The target is a bacterial 6-carboxy-5,6,7,8-tetrahydropterin synthase.

Target sequence, whose residues are named without a prefix: MFIISVKIEFSAAHRIKGYKGNCSQFHGHNYKVEVNVKADEVNKIGMCVDFRKLSKISKNVISYLDHKNLNDVPLFKKNNPTAESIAKFIYEKIKQQLKGALSLYSVKVWETDKYAVTYSENKVNSEE

Starting antibody Fv, with heavy (H:) and light (L:) chains each numbered sequentially: VH: QVHLEESGGGLVKPGGSLRLSCVASGFTFSSYGMSWIRQAPGKGLEWLSYIGYDGSRISNADSMKGRFTISRDNARSSLYLQVHSLRVEDTAVYYCARDIEDPLLDLPEPEHWGQGTLVTVSS VL: QSALTQPPSASGTPGQRVTISCSGSSSKGGYLGIHWYQQLPGTAPKLLIYSDDFRPSGVPDRFSGSRSGTSASLAISGLRSEDEADYYCAALEIISNTLVFGTGTKVTVL

Structure prediction before any mutation:
Amino acid sequence: MFIISVKIEFSAAHRIKGYKGNCSQFHGHNYKVEVNVKADEVNKIGMCVDFRKLSKISKNVISYLDHKNLNDVPLFKKNNPTAESIAKFIYEKIKQQLKGALSLYSVKVWETDKYAVTYSENKVNSEE
Amino acid sequence: QVHLEESGGGLVKPGGSLRLSCVASGFTFSSYGMSWIRQAPGKGLEWLSYIGYDGSRISNADSMKGRFTISRDNARSSLYLQVHSLRVEDTAVYYCARDIEDPLLDLPEPEHWGQGTLVTVSS
Amino acid sequence: QSALTQPPSASGTPGQRVTISCSGSSSKGGYLGIHWYQQLPGTAPKLLIYSDDFRPSGVPDRFSGSRSGTSASLAISGLRSEDEADYYCAALEIISNTLVFGTGTKVTVL
Repeated sequence: MFIISVKIEFSAAHRIKGYKGNCSQFHGHNYKVEVNVKADEVNKIGMCVDFRKLSKISKNVISYLDHKNLNDVPLFKKNNPTAESIAKFIYEKIKQQLKGALSLYSVKVWETDKYAVTYSENKVNSEE
Repeated sequence: QVHLEESGGGLVKPGGSLRLSCVASGFTFSSYGMSWIRQAPGKGLEWLSYIGYDGSRISNADSMKGRFTISRDNARSSLYLQVHSLRVEDTAVYYCARDIEDPLLDLPEPEHWGQGTLVTVSS
Repeated sequence: QSALTQPPSASGTPGQRVTISCSGSSSKGGYLGIHWYQQLPGTAPKLLIYSDDFRPSGVPDRFSGSRSGTSASLAISGLRSEDEADYYCAALEIISNTLVFGTGTKVTVL
């Protein structure tokens, strides 16, 4: 099993509703996103996977969030735009473009250089 | 040597129904997503519906909801479009199309098209 | 679903460069990829460009595509009389997972 990774950045603002203090204020982040795709063979990866195509799909999904107030994005109207919910949104939208549920391995979102959340629907993937 | 053959078109009265078929040959049908597209006389292209390689994913144009049903039979290398409640404005050539194969991606990217089957809706 | 906007016509003389624009709605963000099709009179469409700028095998390299945001362009370099046809863009909308064709551009070789 091989994991293919693409890294993309975006910038957005958010606040966390339902808390008091600084967390309820708007603040911005430069998010880093790592999209990990599962592949069974290197030859299939090198011959059949176009990294430009995967990067384009990932960038297009992420552009929905880029330079936005995430609280105004329709998906986050009822849910706080946390790193976990951001990672899940990106995962689900990329998964919708891929063959089979097992093709997408995980999506990792860094909120800062030190703090990240990984979302996966595979038990092995969720343990990192 | 990719070949797609549409059939099932013809003259039908408003309110009628048709089942369009597309038989594929020259490639492994079950590896490819498929689309239906139509073109009214003298008009542009209109995408109608898409079905993924294994039949698990279906997308439809908003204007076609409730009237068109896409399906496939991979054992028979066949694609279908069931069309109900036909109107005069549904008069068009109906094309089936094979999407570009991608080992990871299941996207509606019509690549090879059949020659089309004419549906004429007239009283 | 809204069609993508294209100029209704474009023209050039043999050897010239012709470009065709394709503009989408900005209401929901981006498109997953822009495809381009050529339809010669009386024939089924043929794929020229997929996913913004990829050219299938057998398509001459004088056809090229580009994209910025929800806008795309097809360029035909070294225009030839056999390029006289209708040209359509198409896009997959990310949120709705629907394919939308452009309004079409008739290219005339003068």

Every structure and every change in binding described here comes from prediction, not from measurement.

## Candidate 1: L:G30S and L:D53W

The first candidate combines L:G30S in CDR-L1 with L:D53W in CDR-L2, and the pair is predicted to impair binding. One replacement adds a small polar side chain where there was none, while the other trades a negative charge for a large aromatic ring. Neither the starting antibody nor this variant can be placed reliably on the target, so contacts cannot explain the loss or say which replacement causes it. The starting design remains the template, the best design so far and the one on which the next candidate is built.

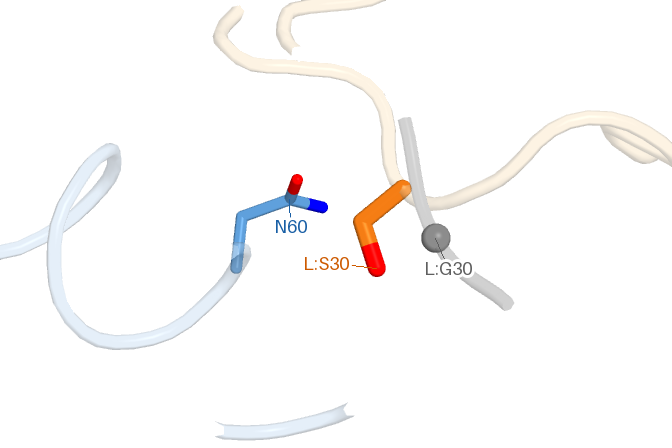
L:G30S near target Asn60, with the old side chain in gray, the new one in orange and target residues in blue. In every panel, a dashed line is a polar contact in that particular model; the discussion ignores those that don't recur across predictions.

## Candidate 2: L:Y50I

With L:Y50I, in the framework just before CDR-L2, predicted affinity falls. Isoleucine lacks both the flat ring of tyrosine and its hydrogen-bonding hydroxyl. Either could matter, but the antibody's placement is still too uncertain to tell, and L:Tyr50 stays.

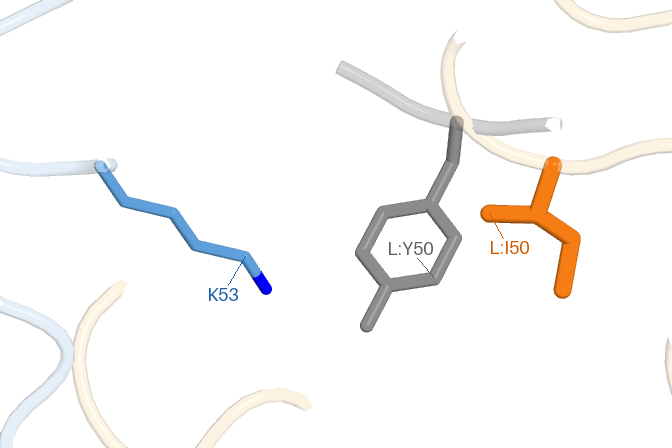
L:Y50I shown with target Lys53.

## Candidate 3: L:L32F

The CDR-L1 replacement L:L32F is predicted to be neutral. The model does now find a position for the antibody, with L:Phe32 lying against Lys53, Lys56 and Ile57 on a target helix. An aromatic ring is a reasonable partner for isoleucine and for the hydrocarbon stems of lysines, yet these contacts bring no clear advantage. The template keeps its leucine.

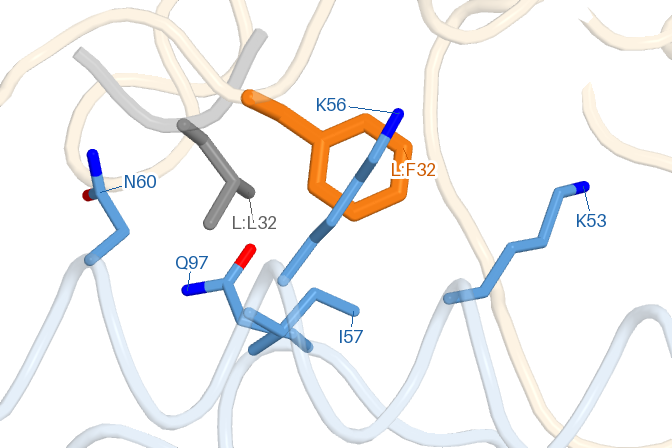
L:L32F among target Lys53, Lys56, Ile57, Asn60 and Gln97.

## Candidate 4: L:I95L

Next comes L:I95L in CDR-L3, a predicted gain. Where the template has no dependable binding position, this candidate rests L:Leu95 against the ring of Tyr64 and hydrogen bonds through that residue's backbone to Lys93.

Leucine and isoleucine are the same size and both hydrophobic, but leucine branches one carbon farther from the backbone. That shape may let it reach the tyrosine while the main chain stays available to the lysine. This candidate becomes the template.

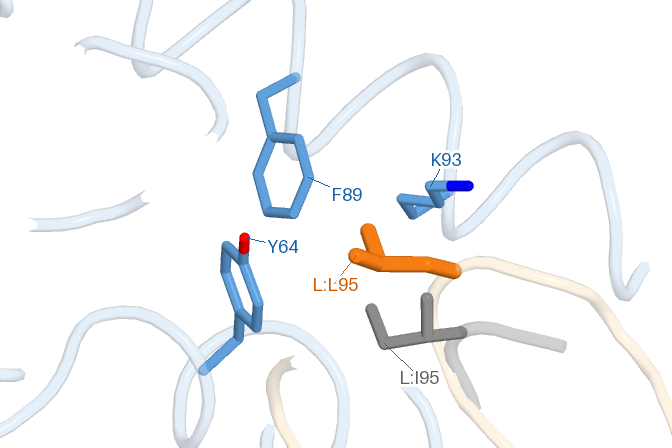
L:I95L beside target Tyr64, Phe89 and Lys93.

## Candidate 5: H:L104G

Removing a side chain from CDR-H3 with H:L104G is predicted to improve binding. H:Leu104 touches Leu98 and makes a backbone-to-backbone hydrogen bond with Lys99, both in a target loop. Glycine gives up the leucine contact but keeps the bond.

The effects spread beyond this position. H:Leu107 gains contact with Ile57, while H:Arg57 loses its hydrogen bond to the backbone of Lys95 and L:Asp53 loses its salt bridge with Arg52. A plausible reading is that position 104 contributes mainly through its backbone, and that glycine's small size and flexibility let the loop settle more comfortably. H:Gly104 is carried forward.

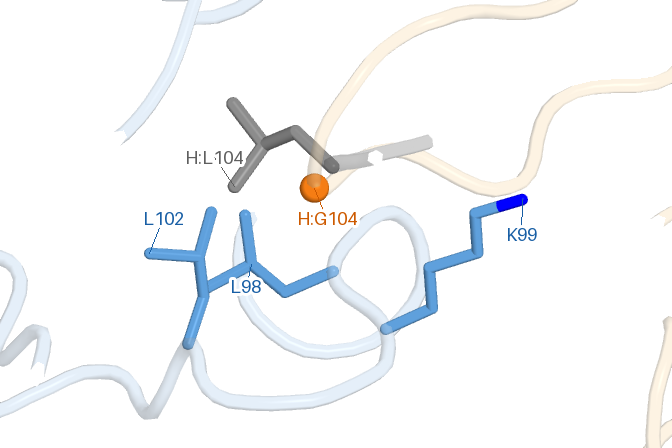
H:L104G next to target Leu98, Lys99 and Leu102.

## Candidate 6: H:D106E

H:D106E, two residues along the same loop, brings a large predicted loss. In the template, H:Asp106 lies against Lys99 and its backbone hydrogen bonds to the backbone of Gln97. With glutamate, the antibody no longer has a well-defined place on the target.

The charge is unchanged and the side chain is only one methylene longer. This suggests that aspartate's exact geometry matters, perhaps in holding the loop's shape. The aspartate is retained.

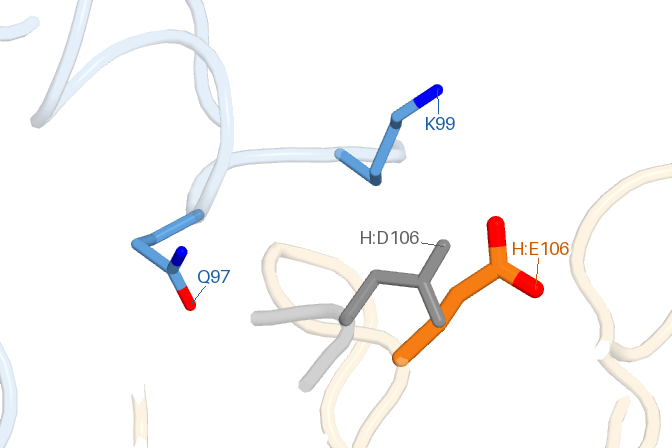
H:D106E with target Gln97 and Lys99.

## Candidate 7: H:G104W and L:F54S

Predicted affinity falls sharply when H:G104W is combined with L:F54S in CDR-L2. In the template, H:Gly104 makes its backbone bond to Lys99, and L:Phe54 covers a stretch of helix at Arg52, Lys53 and Lys56. The variant yields no trustworthy arrangement of the complex.

Tryptophan may crowd a position where glycine already does better than leucine. Serine, meanwhile, removes a ring well suited to lying along long, positively charged side chains. Either could account for the loss, and neither is adopted.

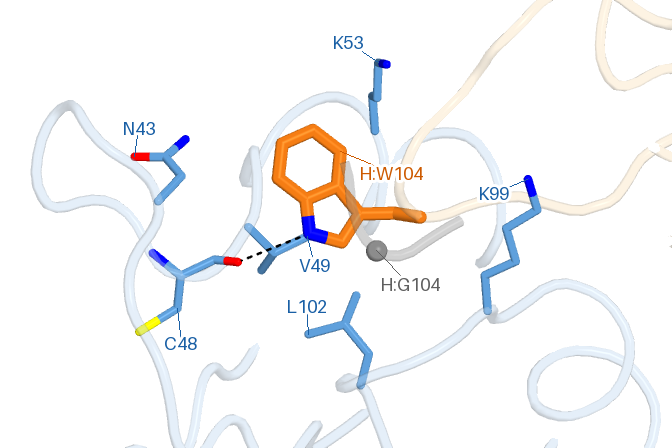
H:G104W with target Asn43, Cys48, Val49, Lys53, Lys99 and Leu102.

## Candidate 8: H:D106T

H:D106T is predicted to be strongly deleterious. The antibody again loses its defined position, so neither the backbone bond to Gln97 nor the contact with Lys99 can be traced. Threonine is uncharged and branches next to the backbone, but lost charge cannot be the whole story at this position, because glutamate also fares badly. A short, negatively charged side chain seems to fit best, and the template is unchanged.

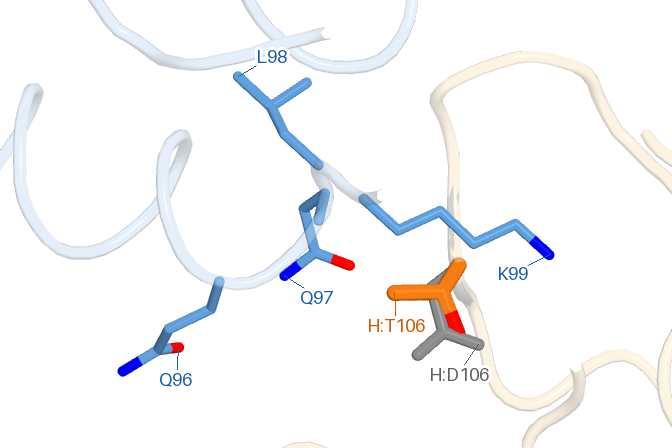
H:D106T alongside target Gln96, Gln97, Leu98 and Lys99.

## Candidate 9: H:L105F and L:K28S

Pairing H:L105F in CDR-H3 with L:K28S in CDR-L1 is predicted to be beneficial. H:Leu105 touches Val49 and Lys53, whereas phenylalanine keeps Lys53 and reaches Leu54, Ile57, Leu98 and Leu102. The larger ring thus spans a mostly hydrophobic patch between a target helix and the nearby loop.

L:Lys28 and L:Ser28 both lack lasting contact with the target, although removing a positive charge could help near such a lysine-rich surface. The contacts point toward the phenylalanine, but the two replacements are not tested separately. Both enter the template.

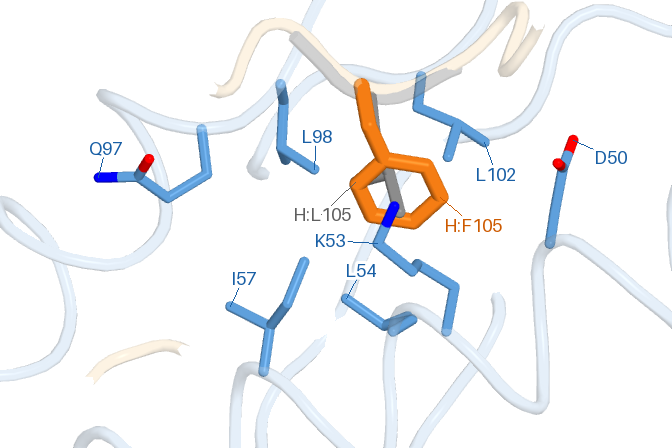
H:L105F surrounded by target Asp50, Lys53, Leu54, Ile57, Gln97, Leu98 and Leu102.

## Candidate 10: H:E109D and L:N97S

Together, H:E109D in CDR-H3 and L:N97S in CDR-L3 give a predicted loss. H:Glu109 forms a salt bridge with Lys53, which aspartate only grazes. L:Asn97 hydrogen bonds to the target's Gln97, while serine merely brushes Lys93 and Gln96.

Both replacements shorten a polar side chain, and both appear to leave it out of reach of its partner. Their shares of the loss are unknown, and the template keeps the longer residues.

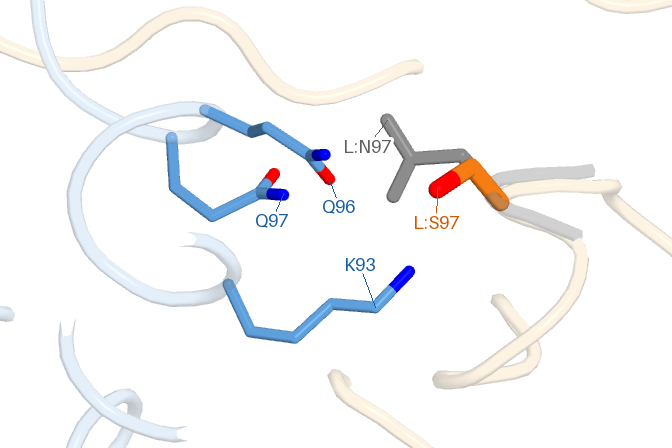
L:N97S facing target Lys93, Gln96 and Gln97.

## Candidate 11: H:P103G

Predicted affinity is essentially unchanged by H:P103G in CDR-H3. The proline has no consistent contact with the target, and glycine makes only glancing ones with Val49 and Leu102. Going from the most constrained residue to the most flexible seems to matter little on its own here. H:Pro103 stays in the template.

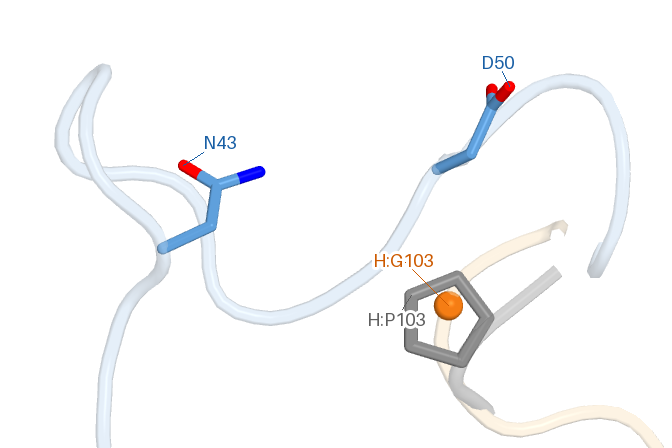
H:P103G near target Asn43 and Asp50.

## Candidate 12: H:Y53W and H:L107T

This candidate joins H:Y53W in CDR-H2 to H:L107T in CDR-H3, and is predicted to impair binding severely. In the template, H:Tyr53 leans on Lys99, and H:Leu107 sits against Ile57 and Gln97. After the replacements, the model cannot settle on a bound arrangement.

Threonine offers less hydrophobic surface to Ile57, and tryptophan may be too bulky for the tyrosine's place. These remain inferences, since neither is tried alone. Both replacements are dropped.

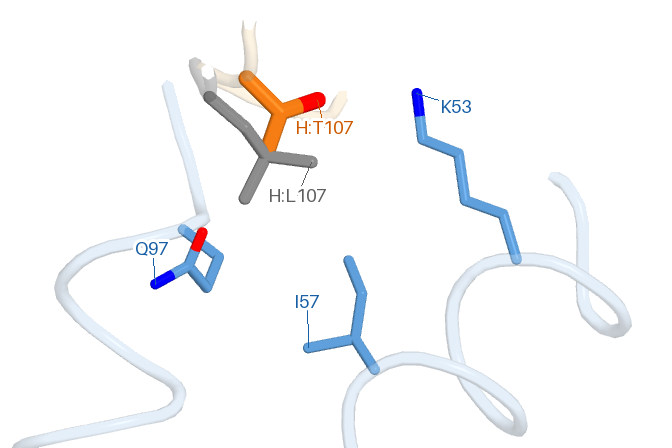
H:L107T with target Lys53, Ile57 and Gln97.

## Candidate 13: H:P103G and H:P108R

When H:P103G is accompanied by H:P108R, also in CDR-H3, predicted affinity rises. H:Gly103 only skims Leu102, and position 108 has no stable target contact as either proline or arginine. Direct contacts therefore do not explain the gain.

The interface shifts elsewhere. L:Leu32 now meets Val61, L:Ile94 meets Tyr64, and L:Tyr50 hydrogen bonds to Lys53. In exchange, H:Tyr53 leaves Lys99, H:Leu107 leaves Ile57, and the salt bridge from H:Glu109 to Lys53 disappears.

Removing both prolines may let CDR-H3 reshape so that the light chain sits closer. Because H:P103G alone is neutral, the gain appears to need H:P108R, either by itself or in combination. The pair is carried into the template.

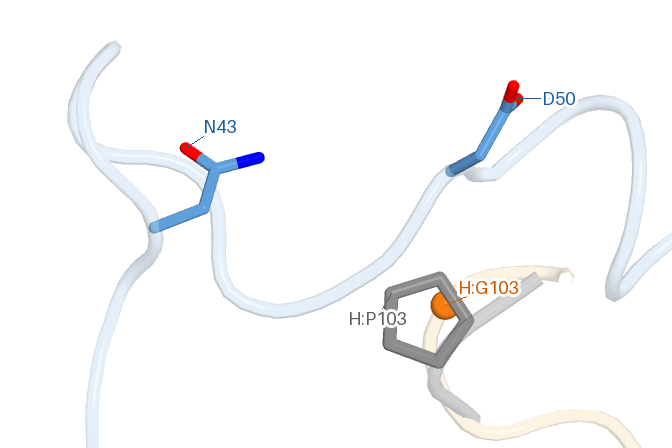
H:P103G, from the paired replacement, near target Asn43 and Asp50.

## Candidate 14: H:D106E

Tried on the updated template, H:D106E is predicted to be deleterious, though less so than before. This time the complex stays defined, and glutamate keeps both the backbone bond to Gln97 and the contact with Lys99. H:Tyr53 returns to Lys99, H:Arg57 gains contact with Gln96, and L:Leu32 trades Val61 for a hydrogen bond from its backbone to Asn60.

These contacts offer no obvious cause for the loss. The result does agree with the earlier preference for aspartate, which is kept.

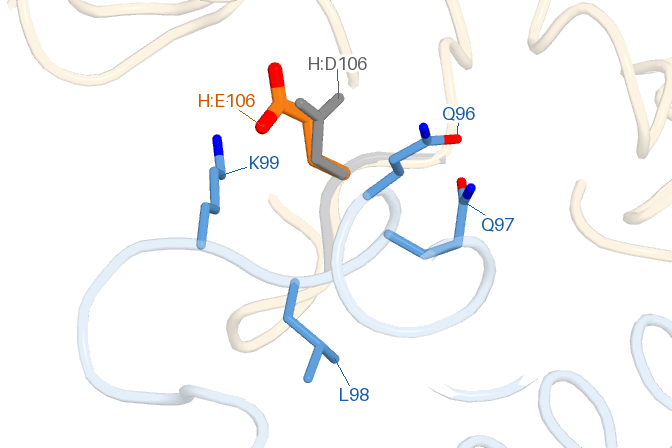
H:D106E on the updated template, with target Gln96, Gln97, Leu98 and Lys99.

## What the target wants

The best design overall is candidate 13, which carries H:P103G, H:L104G, H:L105F, H:P108R, L:K28S and L:I95L. Its predicted binding is far better than that of the start, although the modelled interface is only moderately certain.

Final sequence: VH: QVHLEESGGGLVKPGGSLRLSCVASGFTFSSYGMSWIRQAPGKGLEWLSYIGYDGSRISNADSMKGRFTISRDNARSSLYLQVHSLRVEDTAVYYCARDIEDGGFDLREPEHWGQGTLVTVSS VL: QSALTQPPSASGTPGQRVTISCSGSSSSGGYLGIHWYQQLPGTAPKLLIYSDDFRPSGVPDRFSGSRSGTSASLAISGLRSEDEADYYCAALEILSNTLVFGTGTKVTVL

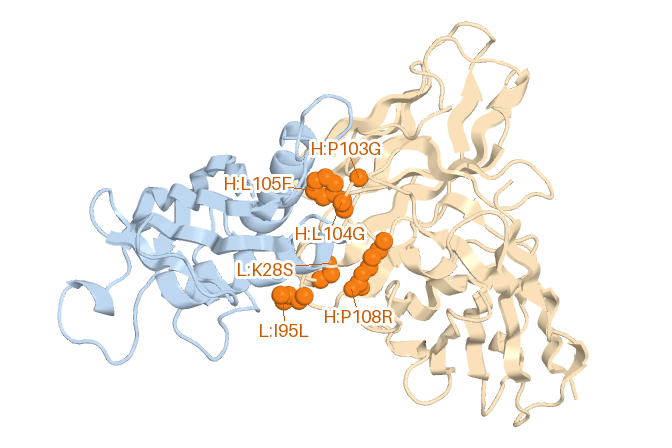
The whole final complex, with the target in pale blue, the binder in pale orange and side chains that differ from the start as orange spheres.

The predictions favor hydrophobic side chains at two patches. An aromatic ring at H:105 covers Val49, Lys53, Leu54, Ile57 and Leu98. Aliphatic residues serve the other patch: L:Ile94 meets Val61, Tyr64 and Phe89, L:Leu32 adjoins Val61, and L:95, where leucine is preferred to isoleucine, meets Tyr64 and Leu75.

Around Gln97 and Lys99, the predictions favor a close approach by the CDR-H3 backbone, with glycine at H:104 and aspartate at H:106. Further hydrogen bonds run from the backbone of H:Ser31 to Lys99, from H:Arg57 to the backbone of Gln96, and from L:Asn97 to Lys93 and Gln96.

The positively charged helix face is met by acids and aromatic rings in the final model. H:Asp102 pairs with Lys53, and L:Asp52 and L:Asp53 pair with Lys56. L:Tyr50 hydrogen bonds to Lys53, while L:Phe54 lies across Arg52, Lys53 and Lys56.

The predictions argue against glutamate or threonine at H:106, isoleucine at L:50 and added bulk at H:104. On the weaker evidence of paired replacements, they also discourage tryptophan at H:53 or L:53, and shortening L:Phe54, L:Asn97, H:Leu107 or H:Glu109.